# Interface mutations in a nanobody designed against a YqeG phosphatase

The target is a bacterial YqeG family HAD IIIA-type phosphatase.

Target sequence: MPDSERFFEELDMPWSGAVIFLDVDGTLRPDGENDMSPEVLRKLDELKTKNTVHLVSNQDGKAKKPSRKVADGTDIAGKKVIVIGDKFLTDGLFAKNIGAEFIKVRRKISGRESFFVKITYLMDDLAWKISNI

Starting nanobody, numbered sequentially along the chain: EVQLVESGGRLVRTGGSLRLSCAASGFTFEGYVVGWFRQAPGKEREVVAAILWMGGITTHASFVKGRFTISRDNAKNTVYLQMNSLKPEDTAVYYCAAPDISATNANTDGQYWGQGTQVTVSS

Structure prediction before any mutation:
Amino acid sequence: MPDSERFFEELDMPWSGAVIFLDVDGTLRPDGENDMSPEVLRKLDELKTKNTVHLVSNQDGKAKKPSRKVADGTDIAGKKVIVIGDKFLTDGLFAKNIGAEFIKVRRKISGRESFFVKITYLMDDLAWKISNI
Amino acid sequence: EVQLVESGGRLVRTGGSLRLSCAASGFTFEGYVVGWFRQAPGKEREVVAAILWMGGITTHASFVKGRFTISRDNAKNTVYLQMNSLKPEDTAVYYCAAPDISATNANTDGQYWGQGTQVTVSS
Repeated sequence: MPDSERFFEELDMPWSGAVIFLDVDGTLRPDGENDMSPEVLRKLDELKTKNTVHLVSNQDGKAKKPSRKVADGTDIAGKKVIVIGDKFLTDGLFAKNIGAEFIKVRRKISGRESFFVKITYLMDDLAWKISNI
Repeated sequence: EVQLVESGGRLVRTGGSLRLSCAASGFTFEGYVVGWFRQAPGKEREVVAAILWMGGITTHASFVKGRFTISRDNAKNTVYLQMNSLKPEDTAVYYCAAPDISATNANTDGQYWGQGTQVTVSS
């Protein structure tokens, strides 16, 4: 099964010693919600045991994906760098901008996302389909 | 900063044609999707068509099935919606939009919509 059909907690995680930029909104829990499931938390802890993990969310108002400035202050030179996230147009392009491998995961959706977020999901889904066909 | 200026909405007869224009400025199109949306009275806003900057790749909602065509002039930073074979059901306010793809429920900064342009299709 391709990674894009798997939630974050369903991924095979063969990486060790990598620098990982890990998306939050739509990846670890639905946008607008605060809680992560026990399965997500366990998998996140597993990932952190073997790798350097940076949680990245565009909700903070700082540098935003896909800008490479999100990686400013992180030592990525000569290291394996991975971006994990649900959005091609933010996470995927961020990975491209910093020379990282992109692992696209299945989006977590509650149905209570704002109108603006729902529109971005629709556009992202279309862009992903076009880029992979 | 994104600015969207749309034009072209008017009253037309069933079967008529109309071209909407939207000039976009204040950002690079790299990584953006620009779209046309509509909202009919008493209905939710819906996507009509969208264009992905890279390669000018387009998609259209199934309800327009070959009647509407989105296009883009890269040099003019302008997106068009060619509307043919118009039906009364196409009556709506039409919006051009470049939603901030980084938007979250907690952060809605950078949402850019035009004022909307009224398209009215009479029988």

Every structure and every verdict on binding here comes from computation rather than measurement.

## The CDR3 loop

The first design carries D100G/A106P in the binder's CDR3, where Asp100 grazes target Thr120 and Ala106 rests against target Gln59. Predicted binding deteriorates relative to the starting design, which remains the incumbent, the best design so far. The variant cannot be placed reliably on the target, so contacts offer no explanation. Glycine loosens a backbone and proline restricts it, and either could disturb the loop.

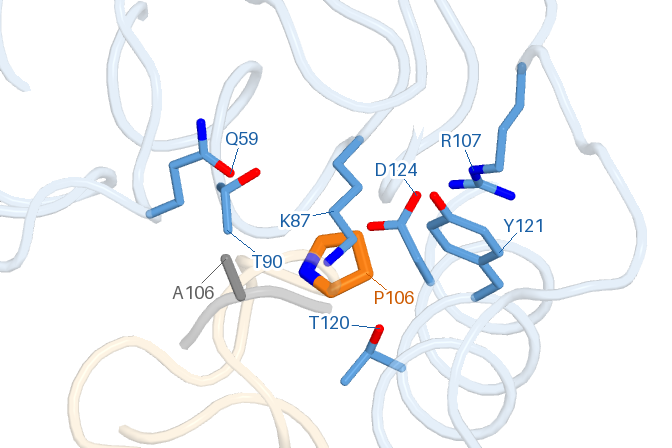
A106P overlaid on the earlier pose near target Gln59 and Lys87, with the old side chain gray, the new one orange and target residues blue. The close-ups each come from a single predicted structure, whose polar contacts are dashed; the text follows the consensus of the predictions, so the two can differ.

A103H/N107W replaces Ala103, which lightly touches target Asp31, Lys87, Val117 and Thr120, and Asn107, which hydrogen-bonds to the backbone of target Asn58. With these mutations, the nanobody is expected to bind worse. Again no dependable pose emerges. The larger rings may be hard to accommodate, though neither can be singled out.

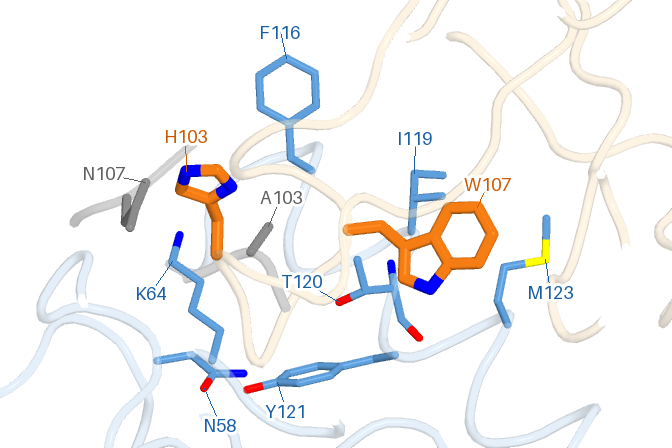
A103H/N107W overlaid on the earlier pose, with target Asn58, Lys64 and Thr120.

P99R/A106S changes Pro99, in marginal contact with target Ile119 and Thr120, and Ala106, beside target Gln59. This design is predicted to bind far more strongly than the incumbent, and both mutations are carried forward. Arg99 lies against target Phe116, Val117 and Thr120, while Ser106 meets target Glu113 and shares a backbone hydrogen bond with Ser114. Binder Val33, Phe37 and Leu52 gain contacts along the target's Phe116 helix, although CDR3 loses others with target Lys87, Lys64 and Gly32. Arginine's long side chain may cover the helix better, but the serine could also contribute.

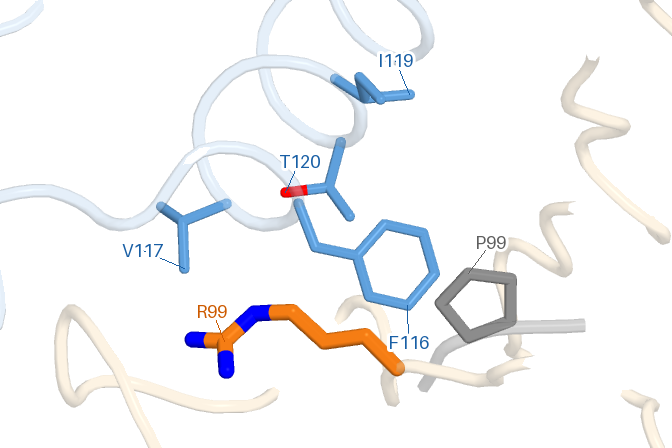
P99R beside target Phe116, Val117, Ile119 and Thr120.

## The Phe116 helix and the neighbouring polar patch

G55L/Q111E alters Gly55 in CDR2, which has no consistent partner, and Gln111, which lies against target Phe116. The result is a better binder in the prediction, and it becomes the incumbent with both mutations retained. Leu55 now reaches target Ala127, and Glu111 stays on Phe116. Added hydrophobic contact further along the helix is a plausible cause, though it cannot be separated from the effect of the new charge.

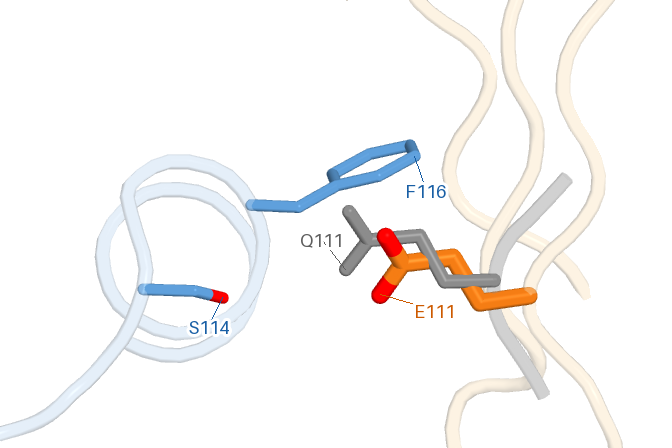
Q111E with target Ser114 and Phe116.

S102Y/N105R acts on two polar residues. In the incumbent, the Ser102 backbone hydrogen-bonds to target Asn58, while Asn105 touches target Asp31 and Val117, bonding to Asp31 through its backbone and to Tyr121 through its side chain. Against the incumbent, the variant's modelled binding is weaker. Tyr102 keeps the backbone bond and adds target Pro66 and Thr90, but Arg105 trades all of asparagine's contacts for target Gln59, and binder Thr104 leaves Asn58. These losses probably outweigh the added packing.

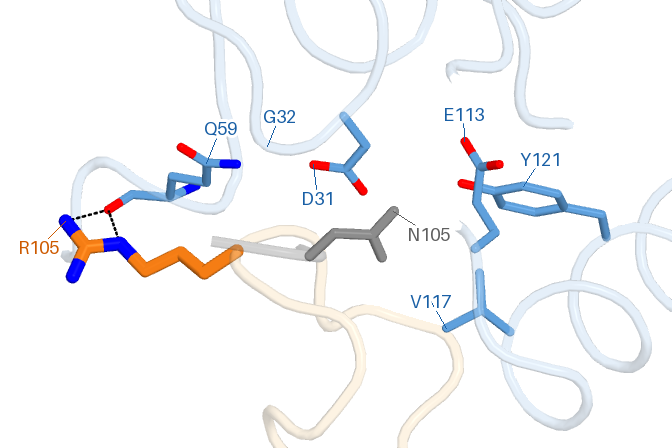
N105R among target Asp31, Gln59, Val117 and Tyr121.

A97V/S102N enlarges Ala97, which sits against target Phe116, and Ser102, the backbone partner of target Asn58. Computed binding deteriorates sharply. Val97 still meets Phe116, and Asn102 keeps its bond while adding packing with target Asn58 and Lys64 and a bond to the Lys65 backbone. Binder Asp100 even gains a salt bridge to Lys64. However, binder Arg99, Thr104 and Asn105 lose target Thr120, Gln59 and Val117, respectively, suggesting that the loop shifts toward the lysines at the expense of its hold on the helix.

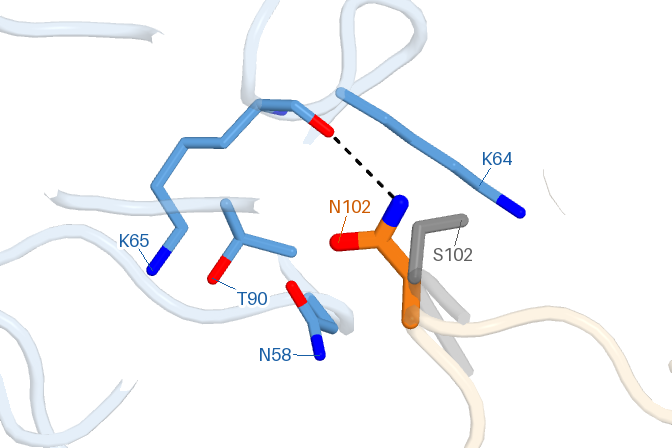
S102N with target Asn58, Lys64, Lys65 and Thr90.

V33Q/R99I replaces Val33 in CDR1, which covers target Phe116, Thr120 and Met123, and Arg99, which covers Phe116, Val117 and Thr120. If both mutations are made, the nanobody is predicted to bind much worse. Gln33 hydrogen-bonds to Thr120 but gives up Phe116, whereas Ile99 retains only Phe116. Binder Phe37, Val47 and Leu52 also shed helix contacts. A new hydrogen bond apparently cannot repay such widespread loss of packing.

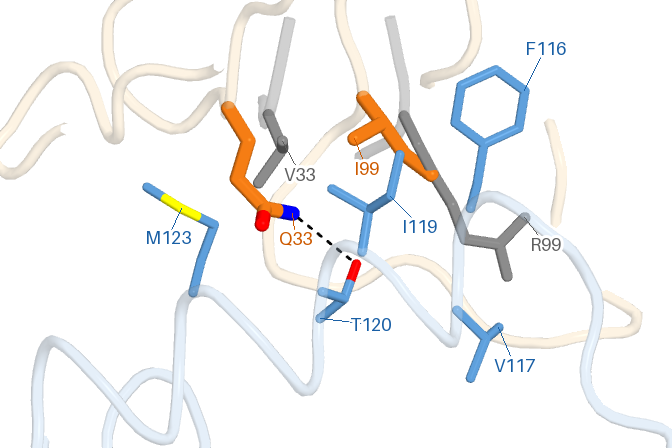
V33Q/R99I against target Phe116, Val117, Thr120 and Met123.

T104I/E111Y changes Thr104, nestled against target Asn58 and Gln59, and Glu111, on target Phe116. The model makes this a far poorer binder than the incumbent. Ile104 touches target Asp25 and Gln59, and Tyr111 remains on Phe116, but binder Asn105 detaches from target Asp31 and Arg99 from Thr120. Isoleucine may suit this polar, acidic patch badly and displace its neighbours, although the tyrosine may share responsibility.

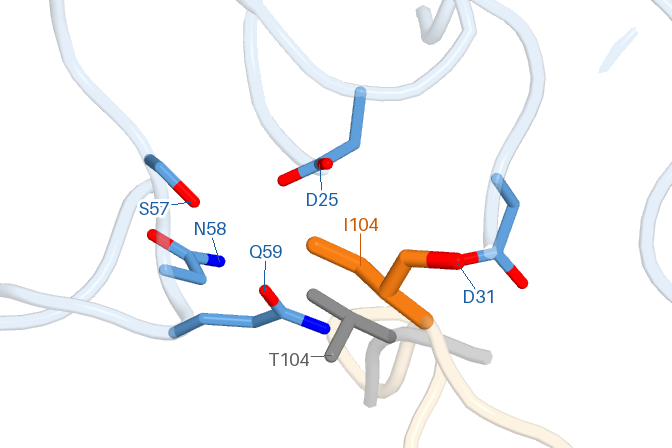
T104I near target Asp25, Asp31, Asn58 and Gln59.

S102G/N105D returns to Ser102, bonded to target Asn58, and Asn105, bonded to target Asp31 and Tyr121. The variant is expected to show weaker binding than the incumbent. These hydrogen bonds all survive, but Asp105 places a negative charge close to target Asp31 and Glu113. Repulsion is a likely cost, possibly compounded by the flexibility of Gly102.

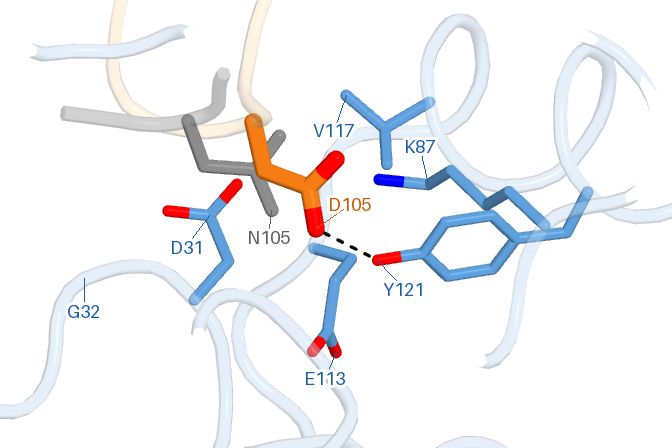
N105D with target Asp31, Glu113 and Tyr121.

## CDR2 and its partners along the helix

L52K/E111D replaces Leu52, which spans target Leu89 and Met123, and shortens Glu111, next to target Phe116. Set against the incumbent, this design is computed to bind far more weakly. It yields no trustworthy pose from which to read contacts. One reasonable inference is that a charged lysine is poorly accommodated between hydrophobic side chains.

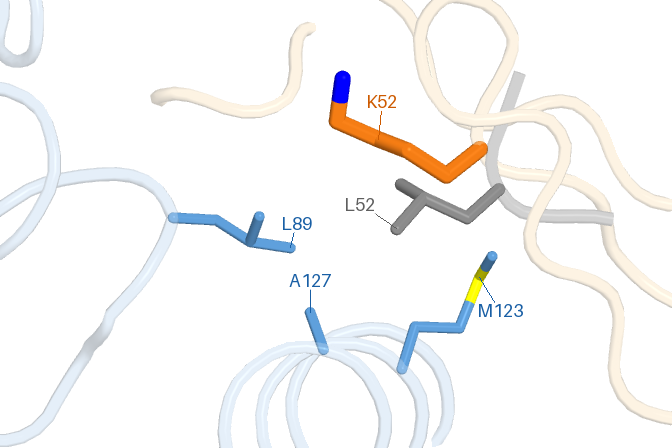
L52K with target Leu89, Met123 and Ala127.

L52R/S106H changes the same leucine together with Ser106, which in the incumbent touches and hydrogen-bonds to target Gln59. Predicted binding falls steeply, and the nanobody's placement is again uncertain. The two designs with a positive charge at position 52 are consistent with a need for a hydrophobic residue there, but neither isolates it, and histidine may be too bulky at 106.

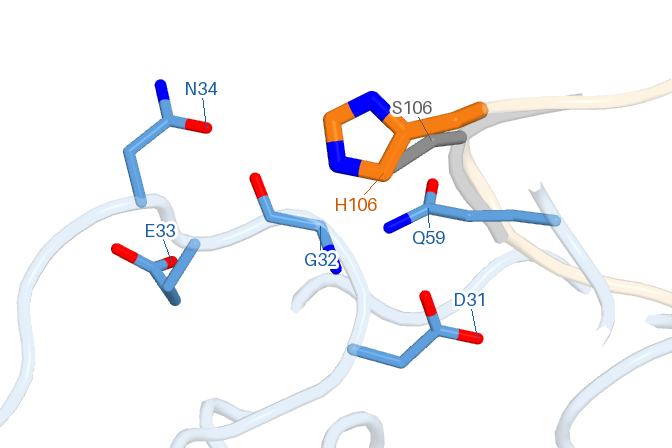
S106H near target Asp31, Glu33 and Gln59.

I57N/A98L alters Ile57, which lies across target Leu126, Ala127 and Ile130, and Ala98, which only brushes target Phe116. With this pair, the nanobody is expected to bind much worse. Asn57 makes only faint contact with target Met123, Leu126 and Ala127, Leu98 gains no real purchase on Phe116, and binder Thr104 loses target Asn58. The simplest reading is that a polar amide cannot replace isoleucine on this hydrophobic stretch.

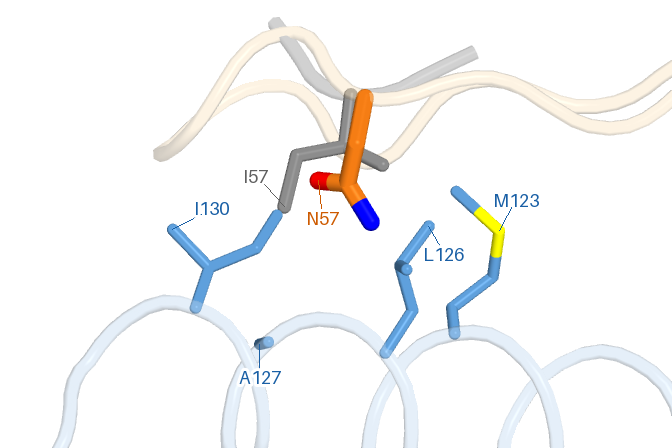
I57N beside target Met123, Leu126, Ala127 and Ile130.

## The margins of the interface

W53Y/S102A changes Trp53, which has no stable target contact, and removes the hydroxyl from Ser102, beside target Asn58. The variant is predicted to bind about as well as the incumbent, which is retained. Tyr53 likewise finds no steady partner, and Ala102 preserves the bond to Asn58. Because that bond uses the binder's backbone, the hydroxyl appears dispensable.

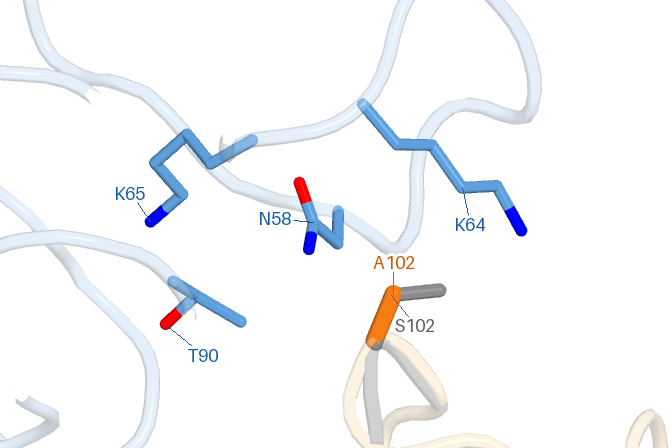
S102A with target Asn58, Lys64, Lys65 and Thr90.

G35A/L55I modifies Gly35, at the edge of target Phe116, and Leu55, on target Ala127. Compared with the incumbent, modelled binding is weaker. Ala35 now presses against Phe116, Ile55 keeps Ala127, and binder Thr104 gains target Asp31, so the contacts do not explain the decline.

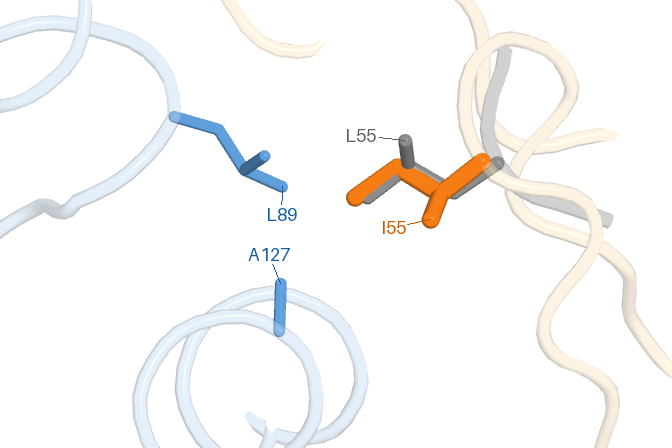
L55I with target Leu89 and Ala127.

A98Y/E111F puts aromatic rings in place of Ala98, which skims target Phe116, and Glu111, which rests on it. The prediction is of a far poorer binder, with no well-defined pose. Crowding around Phe116 is possible. It would fit the earlier designs containing Leu98 or Tyr111, although each of those had a second mutation.

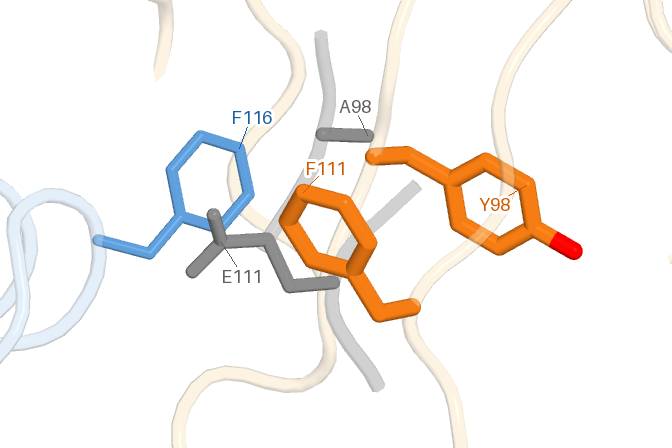
A98Y/E111F around target Phe116.

S102Q/N105Y enlarges Ser102, at target Asn58, and Asn105, which contacts target Asp31, Val117 and Tyr121. Computed binding holds roughly steady, and the incumbent stays. Both backbone hydrogen bonds persist, Gln102 adds target Pro66, and binder Thr59 gains target Leu122. Tyr105 leaves Val117 and Tyr121 but lies along target Asp31, Gly32, Arg112 and Glu113, bonding to the Arg112 backbone. This neutral residue may exchange one set of contacts for a comparable one, while avoiding both the detachment from Asp31 seen with arginine and the like charge of aspartate.

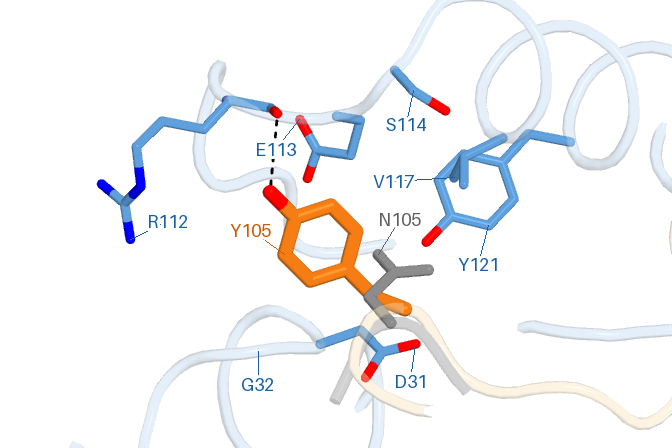
N105Y among target Asp31, Gly32, Arg112 and Glu113.

## The interface as a whole

The best design overall carries G55L/P99R/A106S/Q111E. Its interface is modelled with confidence, and it is predicted to bind far better than the starting nanobody.

Final sequence: EVQLVESGGRLVRTGGSLRLSCAASGFTFEGYVVGWFRQAPGKEREVVAAILWMLGITTHASFVKGRFTISRDNAKNTVYLQMNSLKPEDTAVYYCAARDISATNSNTDGEYWGQGTQVTVSS

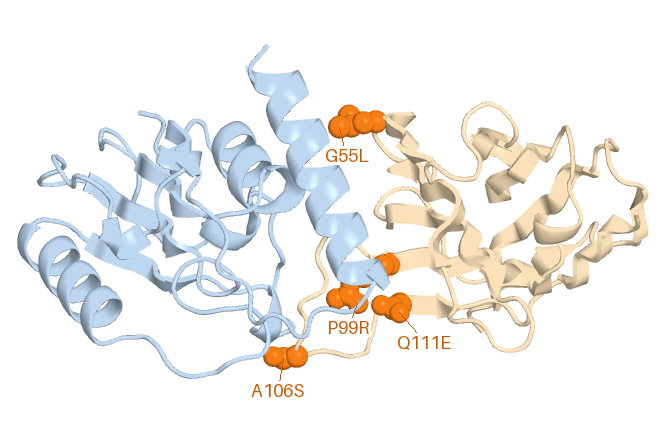
The final complex, with the target pale blue, the binder pale orange and the side chains that differ from the start as orange spheres.

The predictions favor broad, largely hydrophobic coverage of the target helix from Phe116 to Ile130. On the binder, Val33, Phe37, Val47 and Ala97 supply nonpolar surface at the Phe116 end, joined by the long side chains of Arg99 and Glu111. Leu52, Leu55, Ile57 and Thr59 continue the coverage from target Met123 onward, and Leu52 and Ile101 meet target Leu89.

At the polar patch, the predictions favor uncharged residues that preserve the backbone bonds from binder positions 102 and 105 to target Asn58 and Asp31. Small hydroxyl-bearing residues, Thr104 and Ser106, suit the surroundings of target Gln59. There is some latitude, with alanine or glutamine at 102 and tyrosine at 53 or 105 tolerated in the pairs tested.

Since all mutations come in pairs, advice on single positions remains an inference. The predictions argue against charged or polar replacements at binder positions 33, 52 and 57, either charge at 105, a hydrophobic residue at 104, and added bulk at 35, 97, 98 or 111 around target Phe116. They favor keeping the helix packing intact over gaining hydrogen bonds or salt bridges at its expense.